The target was the ribosomal L7Ae/L30e/S12e/Gadd45 family protein from Staphylococcus auricularis.

Target sequence: MMDTKIQNFLGLAMRARKVKSGESVILTDIKKQRIKLVIVAEDAAENTQKLMRNKCASYRIPIRIYGTRDALGQALGKAEAVNIGLTDQGFATKLMSMIDEYRKE

Starting nanobody, numbered sequentially along the chain: QVQLQESGGGLVQAGGSLRLSCAASGSIGSDYIWTWYRQAPGKQREWVATMASSGMKFYASSVEGRFTLSRDNAKNTVYLQMNSLKPEDTAVYYCNLGIGDAEYWGQGTQVTVSS

Predicted structure:
């Protein structure tokens, strides 16, 4: 289950128009330097995770594997989400901080 | 169209406090998001803090614990209380209001923190 504070923050970021979802949209916007952080679902296929890791590495974009597709979808008001991109550096930095702090526990 | 007016900026010594206000000129309804950003000379605009219509608030790590958001819904106004100010907080502060798909920006208010 996704941490409640992280789930609420992600939902707020979505309402603030700082979140995009979908593999094609994310890959395109990575190339255009519009993505500041990528989140990939923990239950995404291994090839999907590897593809996104490689693309993010090539463009020096941080990536986190966090949350199930159902939990990510719920945070965004969708049935599911596998690939998510944050388009604002401040929101991205805060989200990474919360994910990294949660995982230290 | 909604217009935003920031106020409350000024010169203050390190350790001091300021309270910024941002007033909207029209109805903002019940589904809105207030955001403060700041921009120092030669730097990119950075996110400071956000409050949704639900009252839920989030702060950038650099200001958390020192800055506090509040609002007055009757006046369509958001406030940013800035305590324990540091020279690195020196910037032009901008308020931003999201209503549905629309986004509005103020013209900014200067905050200068001297050491």
């Amino acid at each position: 289950m996704m941490d409640t504070k992280i789930q609420n923050f992600l939902g707020l970021a979505m309402r603030a128009r700082k979140v995009k979802s979908g593999e094609s949209v994310i890959l395109t916007d990575i190339k255009k330097q519009r993505i500041k952080l990528v989140i990939v679902a923990e239950d995404a296929a291994e090839n999907t995770q590897k593809l996104m890791r490689n693309k993010c590495a090539s463009y020096r974009i941080p990536i986190r594997i966090y949350g199930t597709r159902d939990a990510l979808g719920q945070a965004l008001g969708k049935a599911e989400a596998v690939n998510i991109g944050l388009t604002d550096q401040g929101f991205a930095t805060k989200l990474m901080s919360m994910i990294d702090e949660y995982r230290k526990e | 169209q909604v217009q935003l007016q920031e106020s409350g900026g000024g010169l203050v010594q390190a350790g001091g406090s300021l309270r910024l206000s941002c007033a909207a000129s029209g109805s903002i309804g019940s589904d809105y998001i207030w955001t403060w950003y700041r921009q120092a000379p030669g730097k990119q605009r950075e996110w400071v803090a956000t409050m949704a219509s639900s009252g839920m608030k989030f702060y950038a790590s650099s200001v958390e614990g020192r800055f506090t958001l509040s609002r007055d819904n009757a006046k369509n106004t958001v406030y940013l209380q800035m305590n324990s100010l540091k020279p690195e907080d020196t910037a032009v502060y901008y308020c931003n209001l999201g209503i549905g798909d629309a986004e509005y920006w103020g013209q900014g208010t200067q905050v200068t923190v001297s050491s």

All structures and changes in binding described here were computed, not measured.

## Variant 1: T50W

T50, in the binder's CDR2, lay against the target's L12. With T50W, predicted binding worsened sharply. No reliable bound structure emerged, possibly because the site had too little room for an indole ring. The starting design remained the current lead.

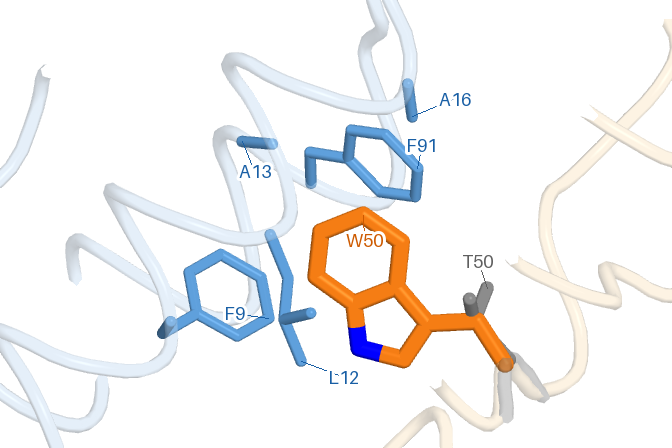
T50W near target F9, L12, A13, A16 and F91, with the old side chain gray, the new one orange and target residues blue. Dashes in these pictures mark polar contacts in a single prediction; a bond that most other predictions lack is treated as absent in the text.

## Variant 2: F58W

F58, also in CDR2, rested on target K5, N8, F9 and L12. Against the current lead, F58W ranked far lower for predicted binding and was dropped. Its placement on the target was uncertain, and the larger ring may have been hard to accommodate.

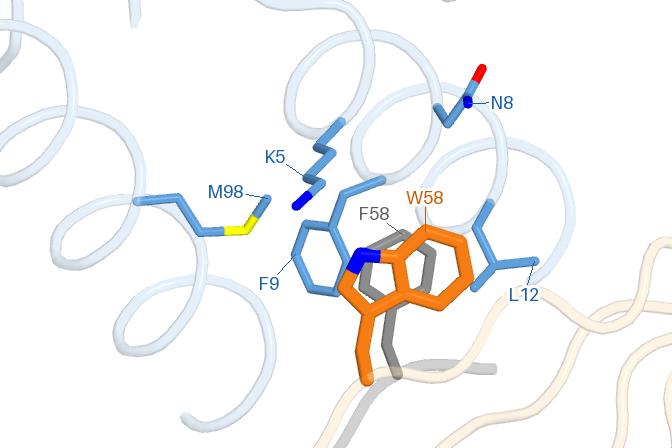
F58W with target K5, N8, F9, L12 and M98.

## Variant 3: Y32F

Y32 in CDR1 only grazed target R15. The Y32F variant kept about the same predicted affinity and was not adopted. Phenylalanine made the same marginal contact, suggesting that the tyrosine hydroxyl contributed little.

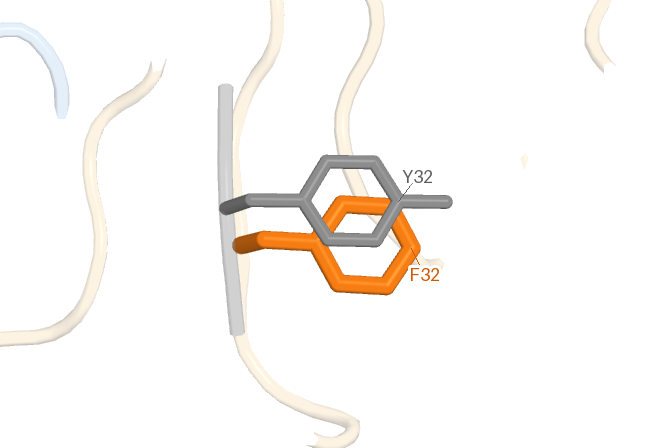
Y32F, with no target residue close enough to be drawn.

## Variant 4: S53D+F58D

In CDR2, S53 brushed target R15, while F58 covered K5, N8, F9 and L12. With S53D+F58D, predicted binding improved greatly, and this became the current lead.

D53 formed a salt bridge with R15. D58 kept contact with F9, gave up the ring's other contacts and formed a salt bridge with K94. Pairing carboxylates with these two positive residues probably outweighed the lost packing, though neither replacement was tested alone.

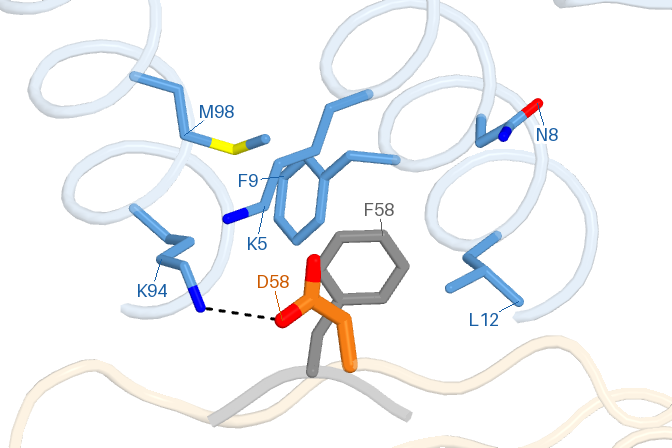
F58D with target K5, N8, F9, L12, K94 and M98.

## Variant 5: D101N

D101 in CDR3 made a backbone hydrogen bond to target R17. D101N ranked about level with the current lead for predicted binding, so aspartate stayed. Asparagine kept the bond, suggesting that a negative charge was unnecessary here despite the neighboring arginine.

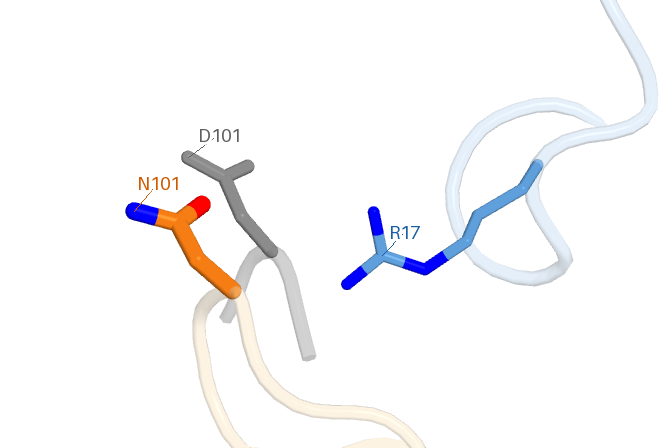
D101N with target R17.

## Variant 6: D53E

The binder's D53 was salt-bridged to target R15. The D53E variant lost predicted affinity and was set aside. Glutamate still made the bridge, so the contacts alone did not explain the loss. Its extra methylene may have meant poorer geometry or more flexibility to give up on binding.

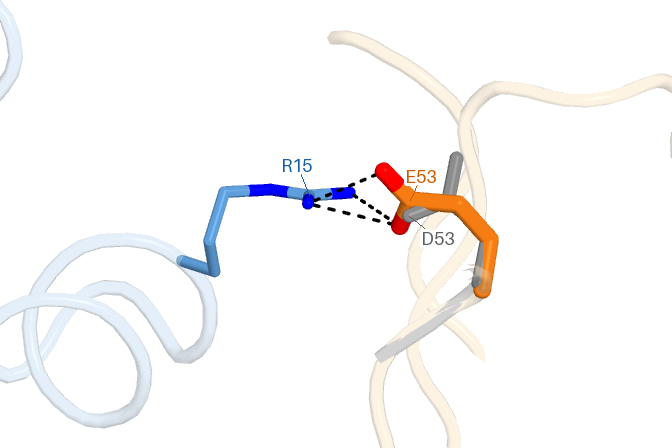
D53E with target R15.

## Variant 7: I33V+A52L

I33 in CDR1 sat against target R15 and A16, while A52 in CDR2 scarcely reached L12 and R15. With I33V+A52L, predicted binding improved, giving a new current lead.

L52 packed against L12 and R15, V33 retained only R15, and the binder's T50 regained contact with L12. Leucine plausibly filled space that alanine had left beside the target helix, including along the arginine's nonpolar stem. Valine may have made room for it, but the two effects were not separated.

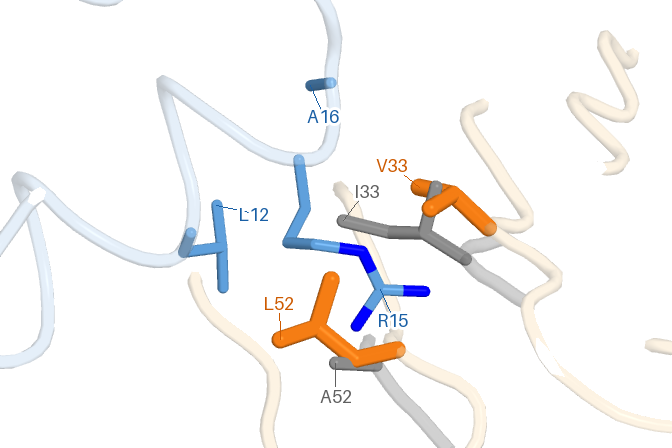
I33V+A52L with target L12, R15 and A16.

## Variant 8: D31L+S54D

D31 in CDR1 formed a salt bridge with target R15, whereas S54 in CDR2 had no consistent partner. Compared with the current lead, D31L+S54D ranked lower for predicted binding and was rejected.

D54 picked up a bridge to R15, but L31 made no lasting contact. The binder also lost Y32's backbone hydrogen bond to R15, V33's packing on R15 and framework Y37's packing on K18. Moving the charge apparently could not make up for a looser fit around CDR1.

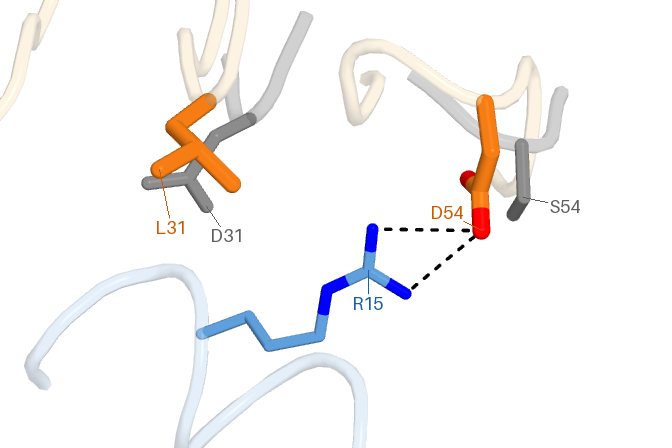
D31L+S54D with target R15.

## Variant 9: T50I+G100F

T50 touched target L12, and G100 in CDR3 made a backbone hydrogen bond to R17. The T50I+G100F variant lost predicted affinity, leaving the current lead in place.

I50 reached L12, A16 and F91, while F100 simply kept the backbone bond. Elsewhere, Y37's hydrogen bond to target K18 and D53's salt bridge to R15 disappeared. Added bulk at either position may have shifted the binder enough to trade useful polar contacts for packing.

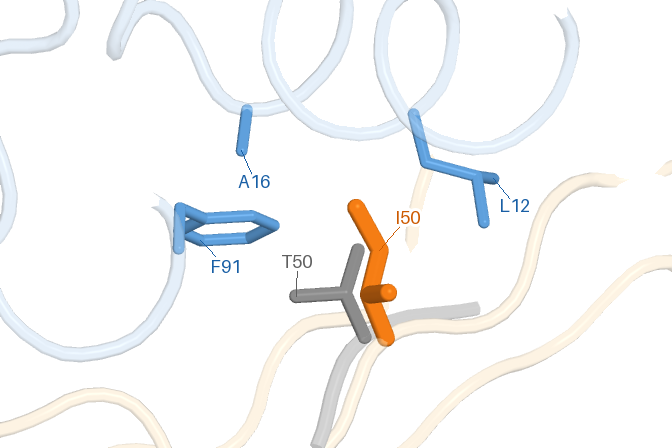
T50I with target L12, A16 and F91.

## Variant 10: D31I+D58F

The binder's D31 paired with target R15, while D58 touched F9 and paired with K94. With D31I+D58F, predicted binding fell steeply, and both aspartates were retained. The model could not settle on a complex. Removing two salt bridges at once was a likely cause, although each one's share was unknown.

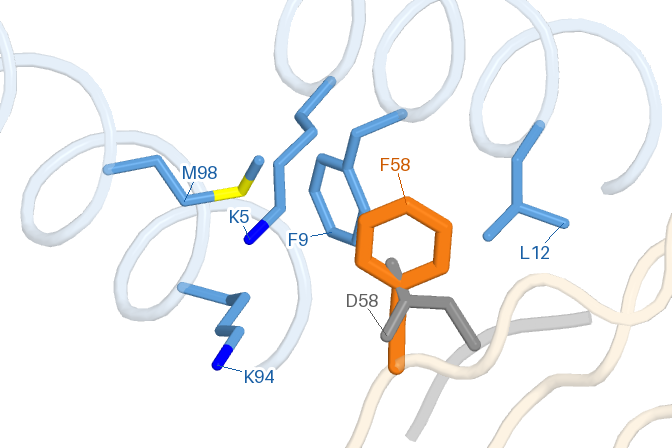
D58F with target K5, F9, L12, K94 and M98.

## Variant 11: V33I+L52F

The binder's V33 lay against target R15, and L52 against L12 and R15. V33I+L52F ranked far below the current lead for predicted binding and was discarded. No dependable binding mode was found. Enlarging two residues that shared R15 may have crowded the helix surface.

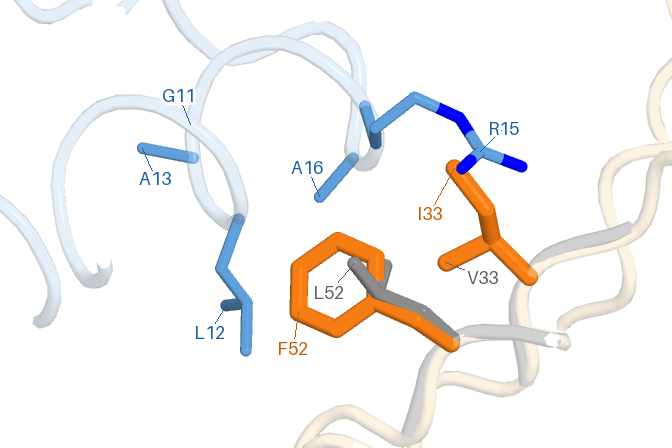
V33I+L52F laid onto the earlier design's pose, with target G11, L12, A13, R15 and A16.

## Variant 12: Y59Q

Y59 in CDR2 made a backbone hydrogen bond to target K94. The Y59Q variant had essentially unchanged predicted affinity and was not carried forward. Glutamine preserved the bond, as expected for a main-chain interaction, so the aromatic ring seemed dispensable.

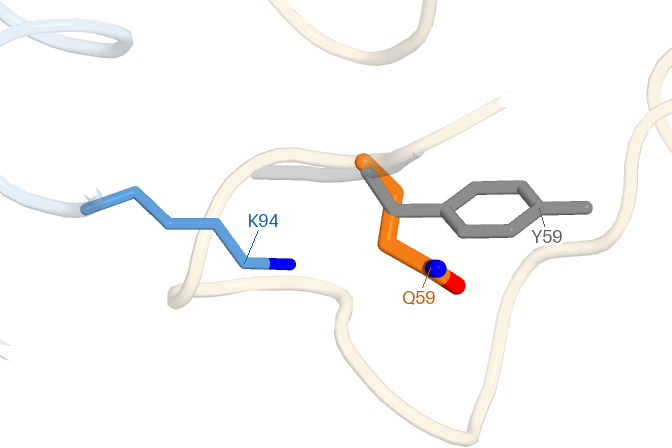
Y59Q with target K94.

## Variant 13: V33I+L52I

The binder's V33 again started out against target R15, and L52 against L12 and R15. With V33I+L52I, predicted binding worsened, and the current lead stood.

I33 reached both R15 and A16, and I52 kept leucine's partners, but the binder's Y37 lost its packing on K18 and T50 its packing on L12. The extra methyl at 33 or the branching at 52 may have disturbed the fit. Since V33I+L52F differed only at 52 and fared far worse than the lead, isoleucine appeared better tolerated there than phenylalanine.

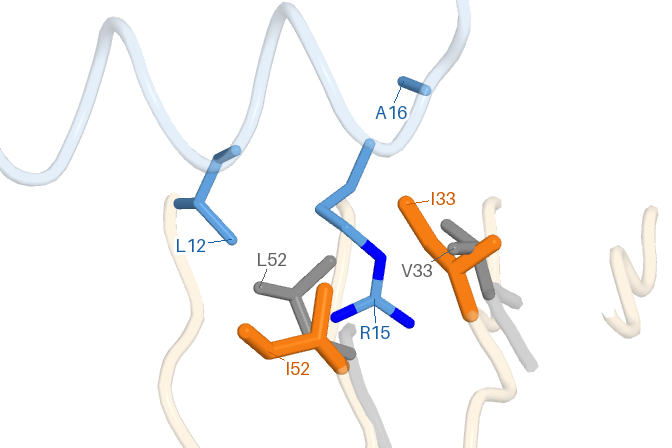
V33I+L52I with target L12, R15 and A16.

## Variant 14: G98L

G98 in CDR3 made only glancing contact with target R17. G98L ranked above the current lead for predicted binding and took its place.

Leucine packed against A16 and R17, where the target helix gave way to a loop. It probably buried nonpolar surface that glycine, lacking a side chain, had left uncovered. As a single replacement, it could be credited with the gain.

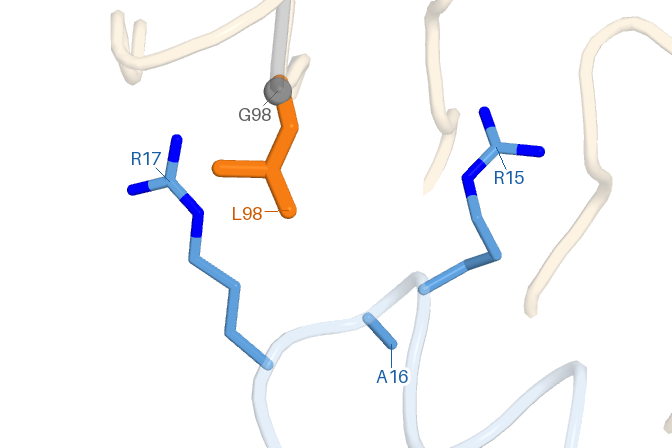
G98L with target R15, A16 and R17.

## Variant 15: V33Q+L98W

In the current lead, V33 touched target R15 and A16, and L98 touched A16 and R17. The V33Q+L98W variant lost much of its predicted affinity and was dropped. Its bound structure could not be modelled with confidence. A longer polar side chain at 33, a bulky ring at 98, or both may have spoiled the packing around A16.

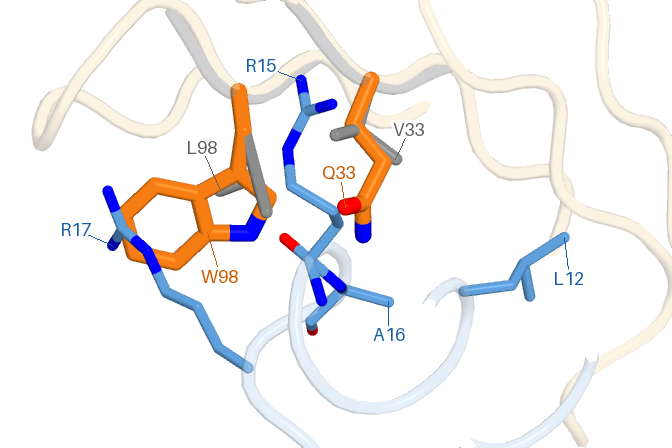
V33Q+L98W laid onto the earlier design's pose, with target L12, R15, A16 and R17.

## Variant 16: L52Y+L98F

The binder's L52 covered target L12 and R15, while L98 covered A16 and R17. With L52Y+L98F, predicted binding worsened sharply, and both leucines stayed. No trustworthy complex was obtained. As with the earlier aromatics at these positions, rigid rings may have fitted poorly where leucine could adjust, though none was tried as a single replacement.

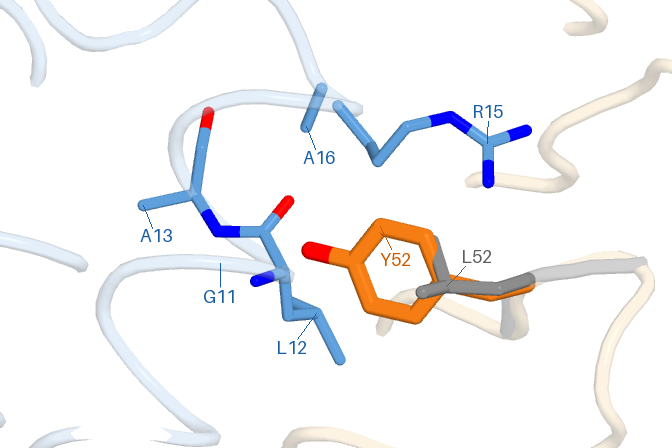
L52Y laid onto the earlier design's pose, with target G11, L12, A13, R15 and A16.

## The resulting design and the target's preferences

The best design was variant 14, carrying I33V+A52L+S53D+F58D+G98L. It ranked far above the start for predicted binding, and its interface was modelled with confidence.

Final sequence: QVQLQESGGGLVQAGGSLRLSCAASGSIGSDYVWTWYRQAPGKQREWVATMLDSGMKDYASSVEGRFTLSRDNAKNTVYLQMNSLKPEDTAVYYCNLLIGDAEYWGQGTQVTVSS

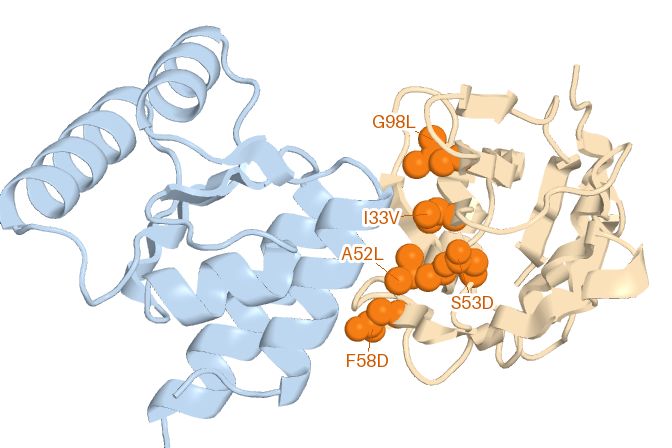
The whole final complex, with the target pale blue, the binder pale orange and side chains that differ from the start as orange spheres.

The predictions favored acidic side chains facing the target's two helical anchors: binder D31 and D53 against R15, and D58 with framework E64 against K94. Length mattered as well as charge, since aspartate outperformed glutamate at 53.

Along target L12, R15, A16 and R17, they favored modest side chains: threonine at binder position 50, valine at 33, and leucine at 52 and 98. Framework W47 on target F9, G90 and F91, M56 on N8, and Y37's hydrogen bond to K18 completed the side-chain contacts, but were never varied. Binder positions 32, 59, 100 and 101 made backbone hydrogen bonds, and the single replacements at 32, 59 and 101 changed little.

The predictions argued against large aromatics at 50, 52, 58 and 98, and against hydrophobic replacements for the salt-bridging aspartates, although much of that evidence came from paired changes. They favored added packing where it filled a gap and left the surrounding polar contacts intact.